Mutating a nanobody against an RNA recognition motif protein

The target, an RNA recognition motif-containing protein from Paraburkholderia rhizosphaerae, or possibly one domain of it: MAGAIVSKEADMGELWVSNIQKEVSDDEIRKFLCGYGFPSFDWIQRIDGTGASPAALLGFDTVHGYALRNLQPRVHNLFWKNRRVTVQVLPERDEY

The starting nanobody: QVQLQESGGGLVQAGGSLRLSCAASGRTFSIYNMGWFRQAPGKEREFVAAIHWFLNVTYDADSVKGRFAISRDNAKNTVYLQMNSLKPEDTAVYYCAASRPPRLVRGPPDYDYWGQGTQVTVSS

Structure prediction before any mutation:
């Protein structure tokens, strides 16, 4: 019986998307990623630190990082909204 | 559960510097976003800075931007707050806090674990 319970954090995926101008809306980012085959993110946090490139942290509550890593090359280094967008899939949280 | 213990507080003259440390014990430190908060007498606890569990990504409150820097050392299970150009209005009890959600959060209710606090007093 394969009844092992896996932490919810181990099932979710996170993307770090850099070089997105702050004027670009969350919906534009969602449509962009979905247009390249990503599922819709479940949450987004905009990061506009001093001296850092504007970026966004995206969460996918039911999508493993494995799936995101297969999709990441479709958009990484793509020129969009006058910027070369960079995309990094974060590692799974390690509680084991 | 995570247990947090601050250290490094004290009395310092305006313009001076201090480095606060927050040692974590218990659960794996590296899966928590970490934050610093402060509370002056008669005021609400306010956000100071936070750092992402994996990325080298931080938030700083506007009142400390350019003067304070949060950092972490996962090998030592420790988070730091470097405080430079200190002002009398920085006087407060400083608290270390930990949060499980992947996103960086800035409100006290969003943090699950708290230290006991360390007093920082900046004299004019």
């Amino acid at each position: 019986m394969a009844g092992a319970i896996v932490s919810k954090e181990a099932d979710m995926g996170e993307l770090w998307v850099s070089n997105i101008q702050k004027e670009v809306s969350d919906d534009e980012i969602r449509k962009f990623l979905c247009g390249y085959g990503f599922p819709s993110f479940d949450w987004i946090q905009r990061i506009d630190g001093t001296g850092a490139s504007p970026a966004a942290l995206l969460g996918f509550d039911t999508v493993h990082g494995y799936a995101l890593r297969n999709l990441q090359p479709r958009v990484h280094n793509l020129f969009w909204k006058n910027r070369r967008v960079t995309v990094q899939v974060l590692p799974e949280r390690d509680e084991y | 559960q995570v247990q947090l213990q601050e250290s490094g507080g004290g009395l310092v003259q305006a313009g001076g510097s201090l480095r606060l440390s927050c040692a974590a014990s218990g659960r794996t430190f590296s899966i928590y976003n970490m934050g610093w908060f402060r509370q002056a007498p008669g005021k609400e606890r306010e956000f100071v800075a936070a750092i992402h569990w994996f990325l080298n990504v931080t938030y700083d409150a506007d009142s400390v931007k350019g003067r304070f820097a949060i950092s972490r050392d996962n090998a030592k299970n420790t988070v730091y707050l470097q405080m430079n150009s200190l002002k009398p209005e920085d006087t407060a009890v400083y608290y270390c806090a930990a949060s499980r959600p992947p996103r960086l959060v800035r409100g006290p209710p969003d943090y699950d674990y708290w230290g006991q606090g360390t007093q920082v007093t900046v004299s004019s």

The site spans the target's strand residues Glu14, Trp16, Trp43, Gln45 and Ile47, a loop from Asp48 to Ala52, and the tail from Leu90 to Tyr96. Numbering is sequential along each chain, with no antibody scheme. The structures are computed, and every verdict on binding comes from a prediction about the interface, not a measurement. Each round mutates the baseline, the best design so far.

Round 1. What does P101R do in CDR3, where Pro101 makes a backbone hydrogen bond to target Arg93?

Result: A predicted gain, and Arg101 joins the baseline. The bond persists, while binder Arg27, Ile31 and Arg103 gain packing on target Tyr96, Asp94 and Gln45, respectively. Releasing proline's constraint may let the loops settle differently.

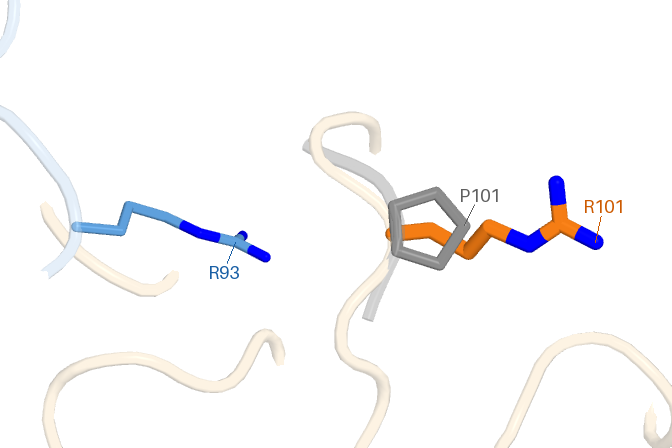
P101R beside target Arg93, with the old side chain gray, the new one orange and the target blue. Each close-up shows one of several predicted models, with close polar atoms joined by dashes; the description keeps to bonds found in a majority of the models.

Round 2. Phe54 in CDR2 packs on target Leu90 and Pro91, while Gly107 in CDR3 has no steady contact. How does F54I/G107P fare?

Result: Predicted affinity falls sharply. Ile54 reaches only Pro91, and Pro107 makes no lasting contact. Lost packing, a stiffened CDR3 or both could be responsible.

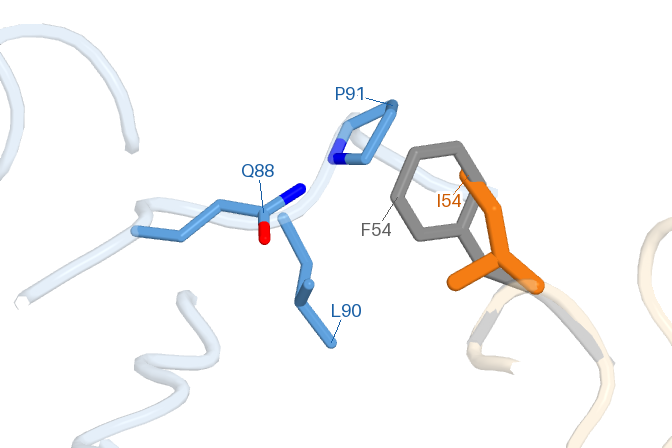
F54I near target Gln88, Leu90 and Pro91.

Round 3. What follows from F54G/R101D, which replaces the ring on target Leu90 and Pro91 and the residue bonded to target Arg93?

Result: A large predicted loss. Gly54 loses both contacts, and Asp101 only grazes Arg93 despite their opposite charges. The mutations' separate effects are unknown.

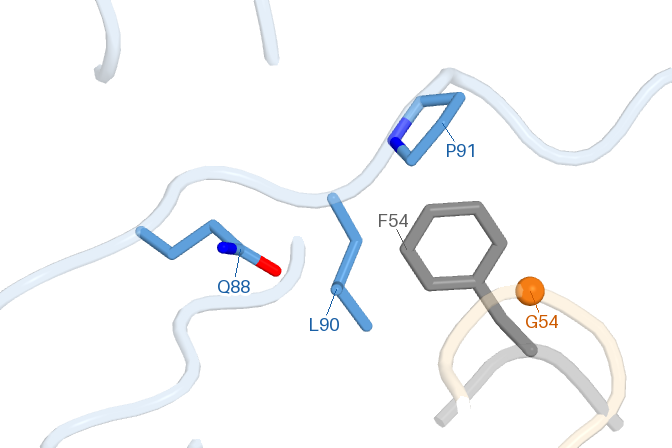
F54G with target Gln88, Leu90 and Pro91.

Round 4. Leu55 in CDR2 rests on target Trp16 and Leu90. What happens with L55E?

Result: This is a much poorer predicted binder. Glu55 touches the same residues, so the likely cost is holding a charge against a hydrophobic patch.

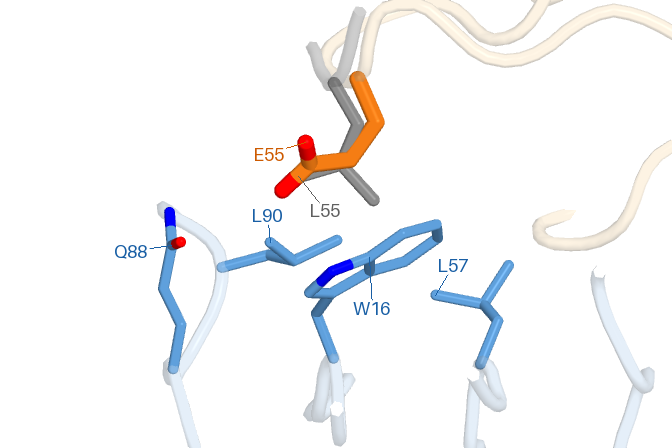
L55E among target Trp16, Leu57, Gln88 and Leu90.

Round 5. Ile31 in CDR1 packs on target Asp94 and Glu95. What does I31F change?

Result: Predicted affinity holds level, and Ile31 stays. Phe31 packs on target Arg93 and Asp94 and forms a backbone hydrogen bond to Arg93, apparently an even trade.

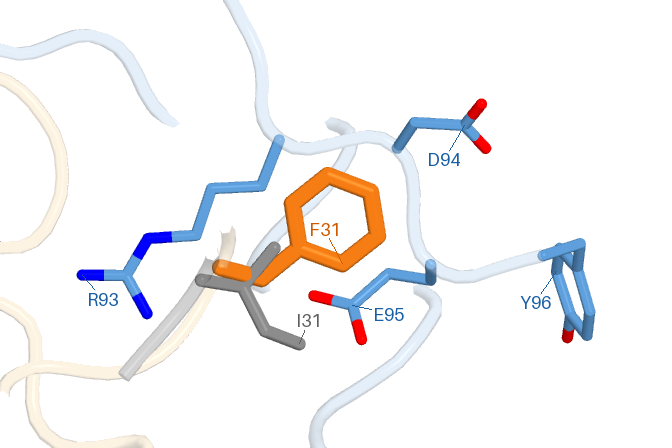
I31F along target Arg93 to Tyr96.

Round 6. How does I31G/F54Y fare, given that Ile31 touches target Asp94 and Glu95, and Phe54 touches target Leu90 and Pro91?

Result: The prediction is about unchanged, and neither mutation is kept. Gly31 makes a backbone hydrogen bond to target Arg93, and Tyr54 packs on Pro91. Unless the effects cancel, position 31 needs no side chain and position 54 accepts another aromatic ring.

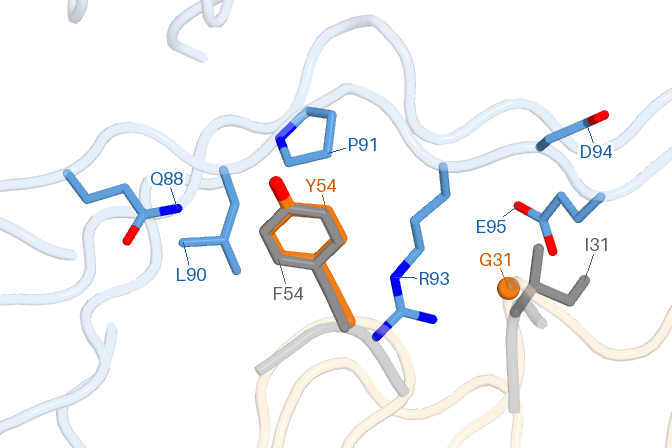
F54Y and I31G beside target Leu90, Pro91 and Arg93 to Glu95.

Round 7. What does F54K do where the ring meets target Leu90 and Pro91?

Result: It is predicted to destabilize the complex. Lys54 retains only Pro91. So did Tyr54, which suggests that lysine's charge or lack of a ring matters more than the missing Leu90 contact.

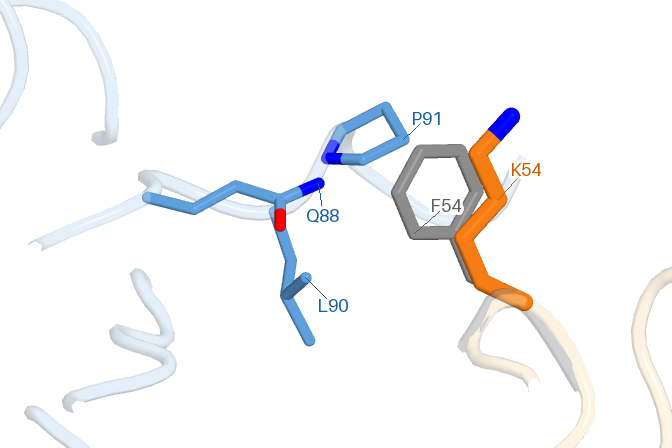
F54K facing target Gln88, Leu90 and Pro91.

Round 8. Leu104 in CDR3 makes a backbone hydrogen bond to target Gln45. What is the effect of L104Y?

Result: A predicted loss. Tyr104 has no stable contact, although binder Arg103 and Tyr59 now hydrogen-bond to Gln45. The bulky ring may push the loop into a less favorable position.

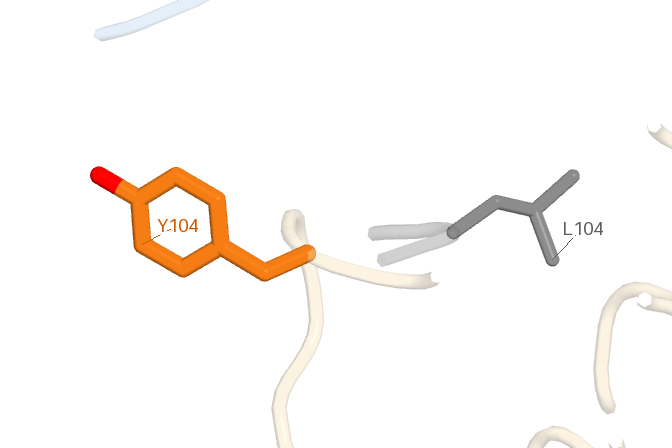
L104Y, with the old binder laid onto the new pose and no target residue close enough to draw.

Round 9. Arg100 in CDR3 makes a backbone hydrogen bond to target Arg93. How does R100H compare?

Result: Predicted binding is much the same, and the baseline stands. His100 keeps the bond, as one might expect of a backbone contact.

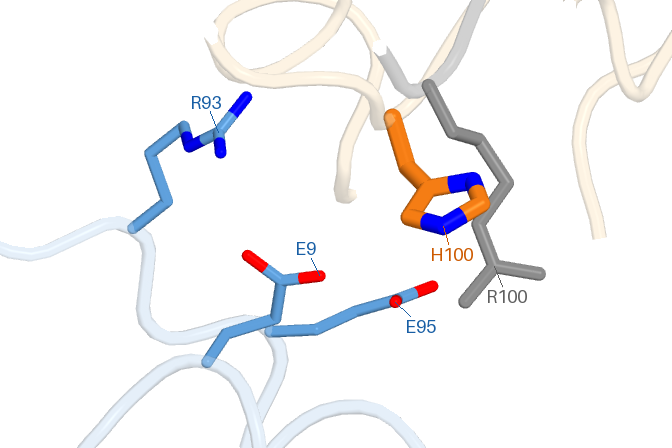
R100H near target Glu9, Arg93 and Glu95.

Round 10. In CDR2, Leu55 packs on target Trp16 and Leu90, and Val57 on target Trp16 and Ile47. What comes of L55F/V57P?

Result: Predicted affinity falls. Both new residues keep the same partners, so the contacts do not explain the drop. Either ring might fit awkwardly.

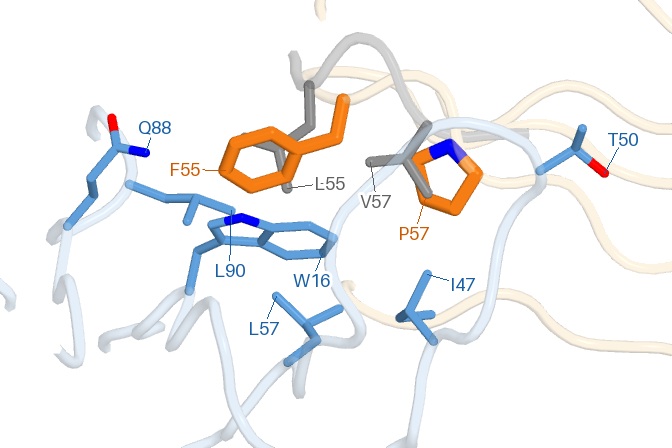
L55F and V57P around target Trp16, Ile47 and Leu90.

Round 11. In CDR3, Pro102 and Arg103 both lie on target Trp43, and Arg103 also on target Gln45. What does P102I/R103Y do?

Result: The variant is a poorer predicted binder. Ile102 adds contacts with target Ala4, Met12, Glu14 and Arg93, and Tyr103 keeps its predecessor's partners, but binder Arg100 loses its bond to Arg93. The broader contact may come at the expense of loop shape.

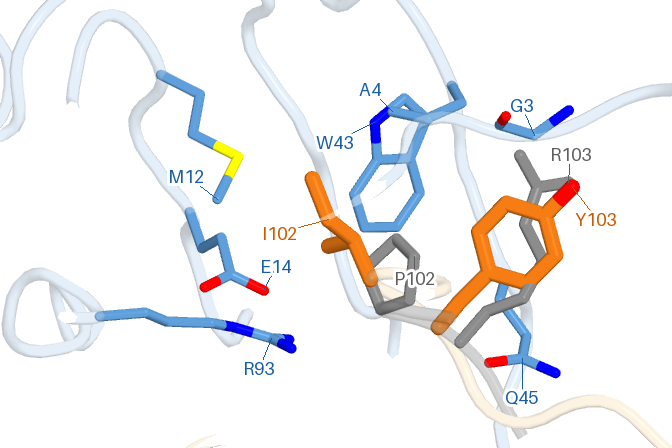
P102I and R103Y with target Ala4, Met12, Glu14, Trp43, Gln45 and Arg93.

Round 12. What happens with R100K, at the position whose backbone bonds to target Arg93?

Result: There is no clear predicted change, so Arg100 remains. Lys100 preserves the bond, as histidine did, suggesting that the side chain matters little.

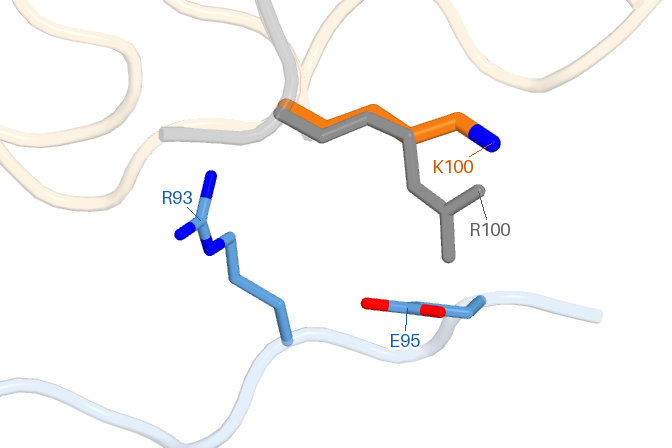
R100K beside target Arg93 and Glu95.

Round 13. Arg103 packs on target Trp43 and Gln45, and Leu104 bonds to that glutamine through the backbone. How does R103L/L104S fare?

Result: A steep predicted loss. Leu103 leaves Trp43 and only brushes target Gln45 and Leu57, while Ser104 loses the hydrogen bond. Together, the shorter side chains seem to loosen CDR3 from this strand.

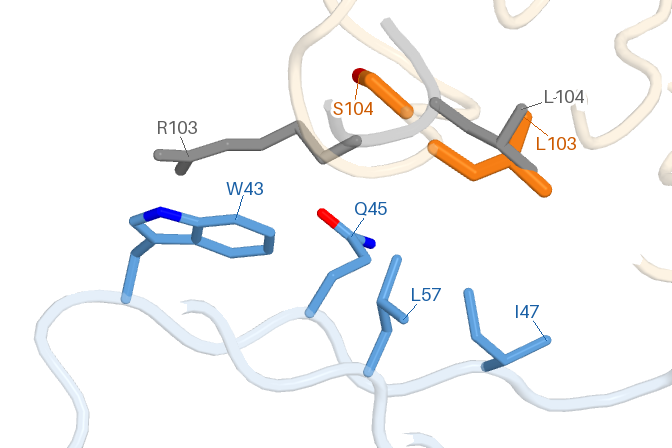
R103L and L104S by target Trp43, Gln45, Ile47 and Leu57.

Round 14. Trp53 in CDR2 packs on target Pro91 and Arg93, and Leu104 bonds to target Gln45. What follows from W53R/L104M?

Result: The pair is predicted to stabilize the complex, and both mutations enter the baseline. Arg53 forms a salt bridge with target Glu14 and a hydrogen bond to the Pro91 backbone, though it packs against the like-charged Arg93. Met104 keeps the Gln45 bond. The salt bridge plausibly helps, but this round cannot divide the credit.

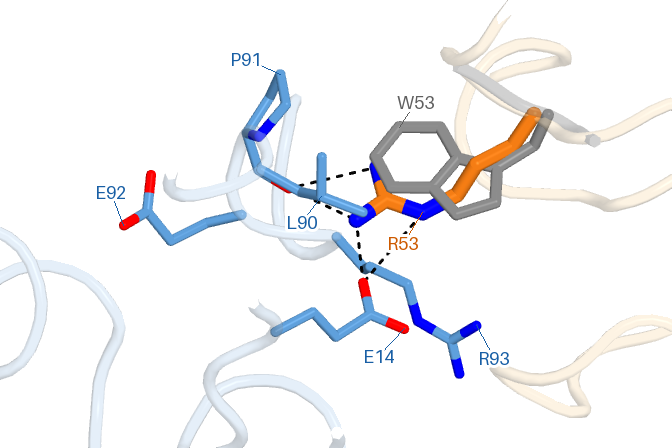
W53R with target Glu14 and Leu90 to Arg93.

Round 15. What does L55M do where leucine sits on target Trp16 and Leu90?

Result: Predicted affinity rises, and Met55 is carried forward. It keeps both partners and reaches target Gln88, while binder His52 gains packing on Trp16. A flexible, uncharged chain probably fits this patch more closely.

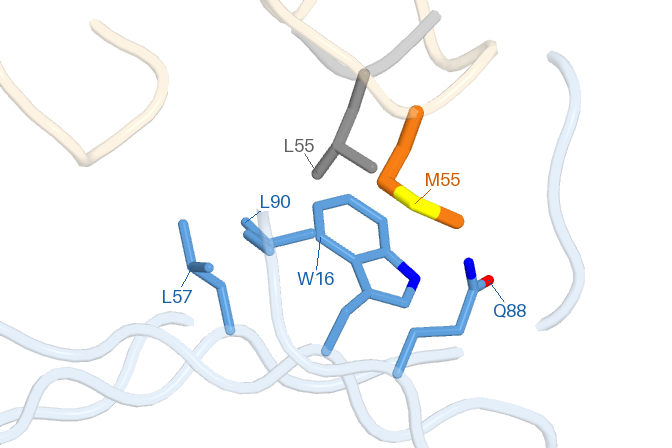
L55M against target Trp16, Leu57, Gln88 and Leu90.

Round 16. His52 in CDR2 now packs on target Trp16. What is the effect of H52Y?

Result: It is predicted to destabilize the complex greatly. Tyr52 keeps Trp16, adds target Ile47 and hydrogen-bonds to target Gln45, but binder Met55 loses Gln88 and Leu90. The larger ring may crowd its neighbor off the patch.

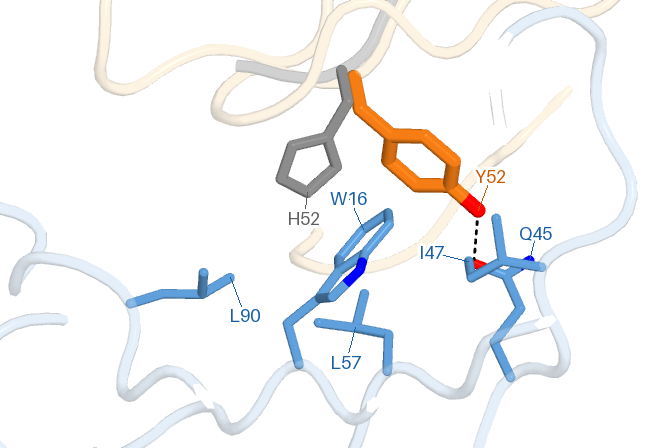
H52Y among target Trp16, Gln45, Ile47 and Leu90.

Round 17. In CDR2, Asn56 skims target Thr50 to Ala52, while Tyr59 packs on and hydrogen-bonds to target Asp48 and Gly49. What comes of N56V/Y59D?

Result: Predicted affinity drops a long way. Neither new residue holds a contact, and binder Val57 also lets go of this target loop. Exchanging tyrosine for a negative charge near Asp48 is the likelier cause, though it is not tested alone.

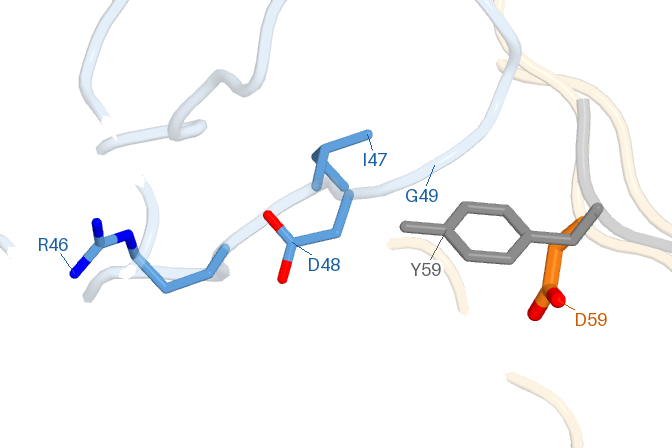
Y59D beside target Arg46 to Gly49.

Round 18. Met104 makes a backbone hydrogen bond to target Gln45. What happens with the reversal M104L?

Result: A predicted loss. Leu104 makes the same bond, so the contacts offer no explanation. The reversal does show that methionine contributes in this baseline.

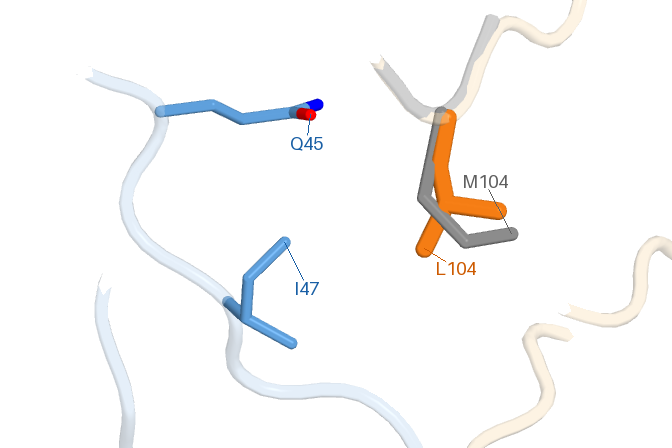
M104L near target Gln45 and Ile47.

Round 19. Met55 packs on target Trp16, Gln88 and Leu90, and Gly107 has no steady contact. How does M55L/G107P fare?

Result: It is a far poorer predicted binder. Leu55 misses Gln88, and Pro107 stays off the target. Undoing round 15 probably explains part of the loss, and proline may add to it by distorting CDR3.

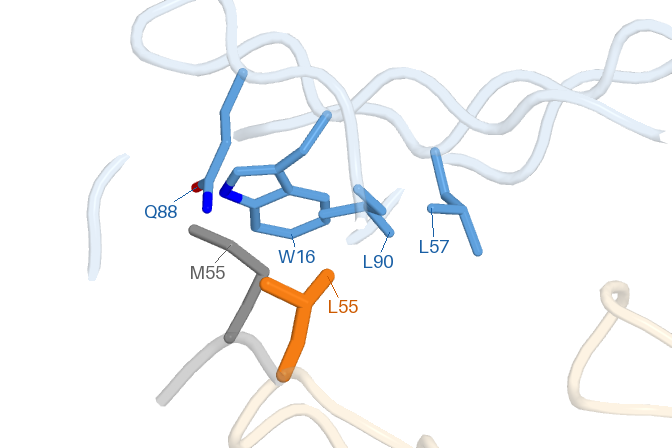
M55L with target Trp16, Leu57, Gln88 and Leu90.

The best design comes from round 15 and carries W53R/L55M/P101R/L104M. It is a far better predicted binder than the start, with a confidently modelled interface.

Its sequence: QVQLQESGGGLVQAGGSLRLSCAASGRTFSIYNMGWFRQAPGKEREFVAAIHRFMNVTYDADSVKGRFAISRDNAKNTVYLQMNSLKPEDTAVYYCAASRRPRMVRGPPDYDYWGQGTQVTVSS

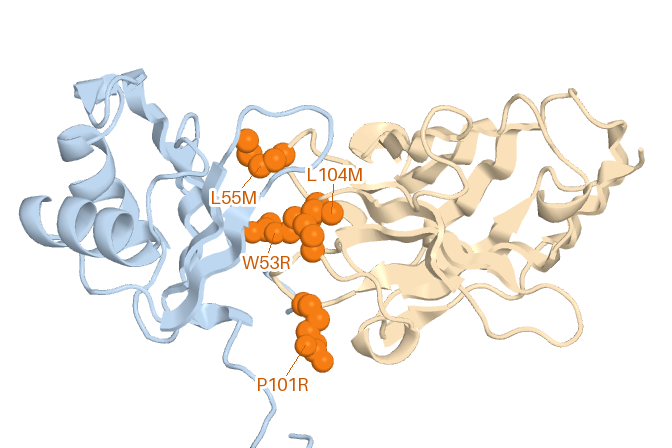
The final complex, with the target pale blue, the binder pale orange and the side chains that differ from the start as orange spheres.

The predictions favor a CDR2 that covers the target's hydrophobic patch: methionine at binder position 55 on Trp16 and Leu90, an aromatic ring at 54 on Pro91, and histidine over tyrosine at 52. The best design also has Arg53 paired with target Glu14, and Val57 and Tyr59 holding the target's Asp48 loop, although none of these is tested alone.

In CDR3, the predictions favor arginine over proline at 101, keeping Pro102 and Arg103 on target Trp43, and methionine at 104 beside target Gln45. Binder positions 31 and 100 appear tolerant. Avoid glutamate at 55, lysine at 54 and tyrosine at 104, and be wary of aspartate at 59 and proline at 107, which appear only in paired mutations with large predicted losses.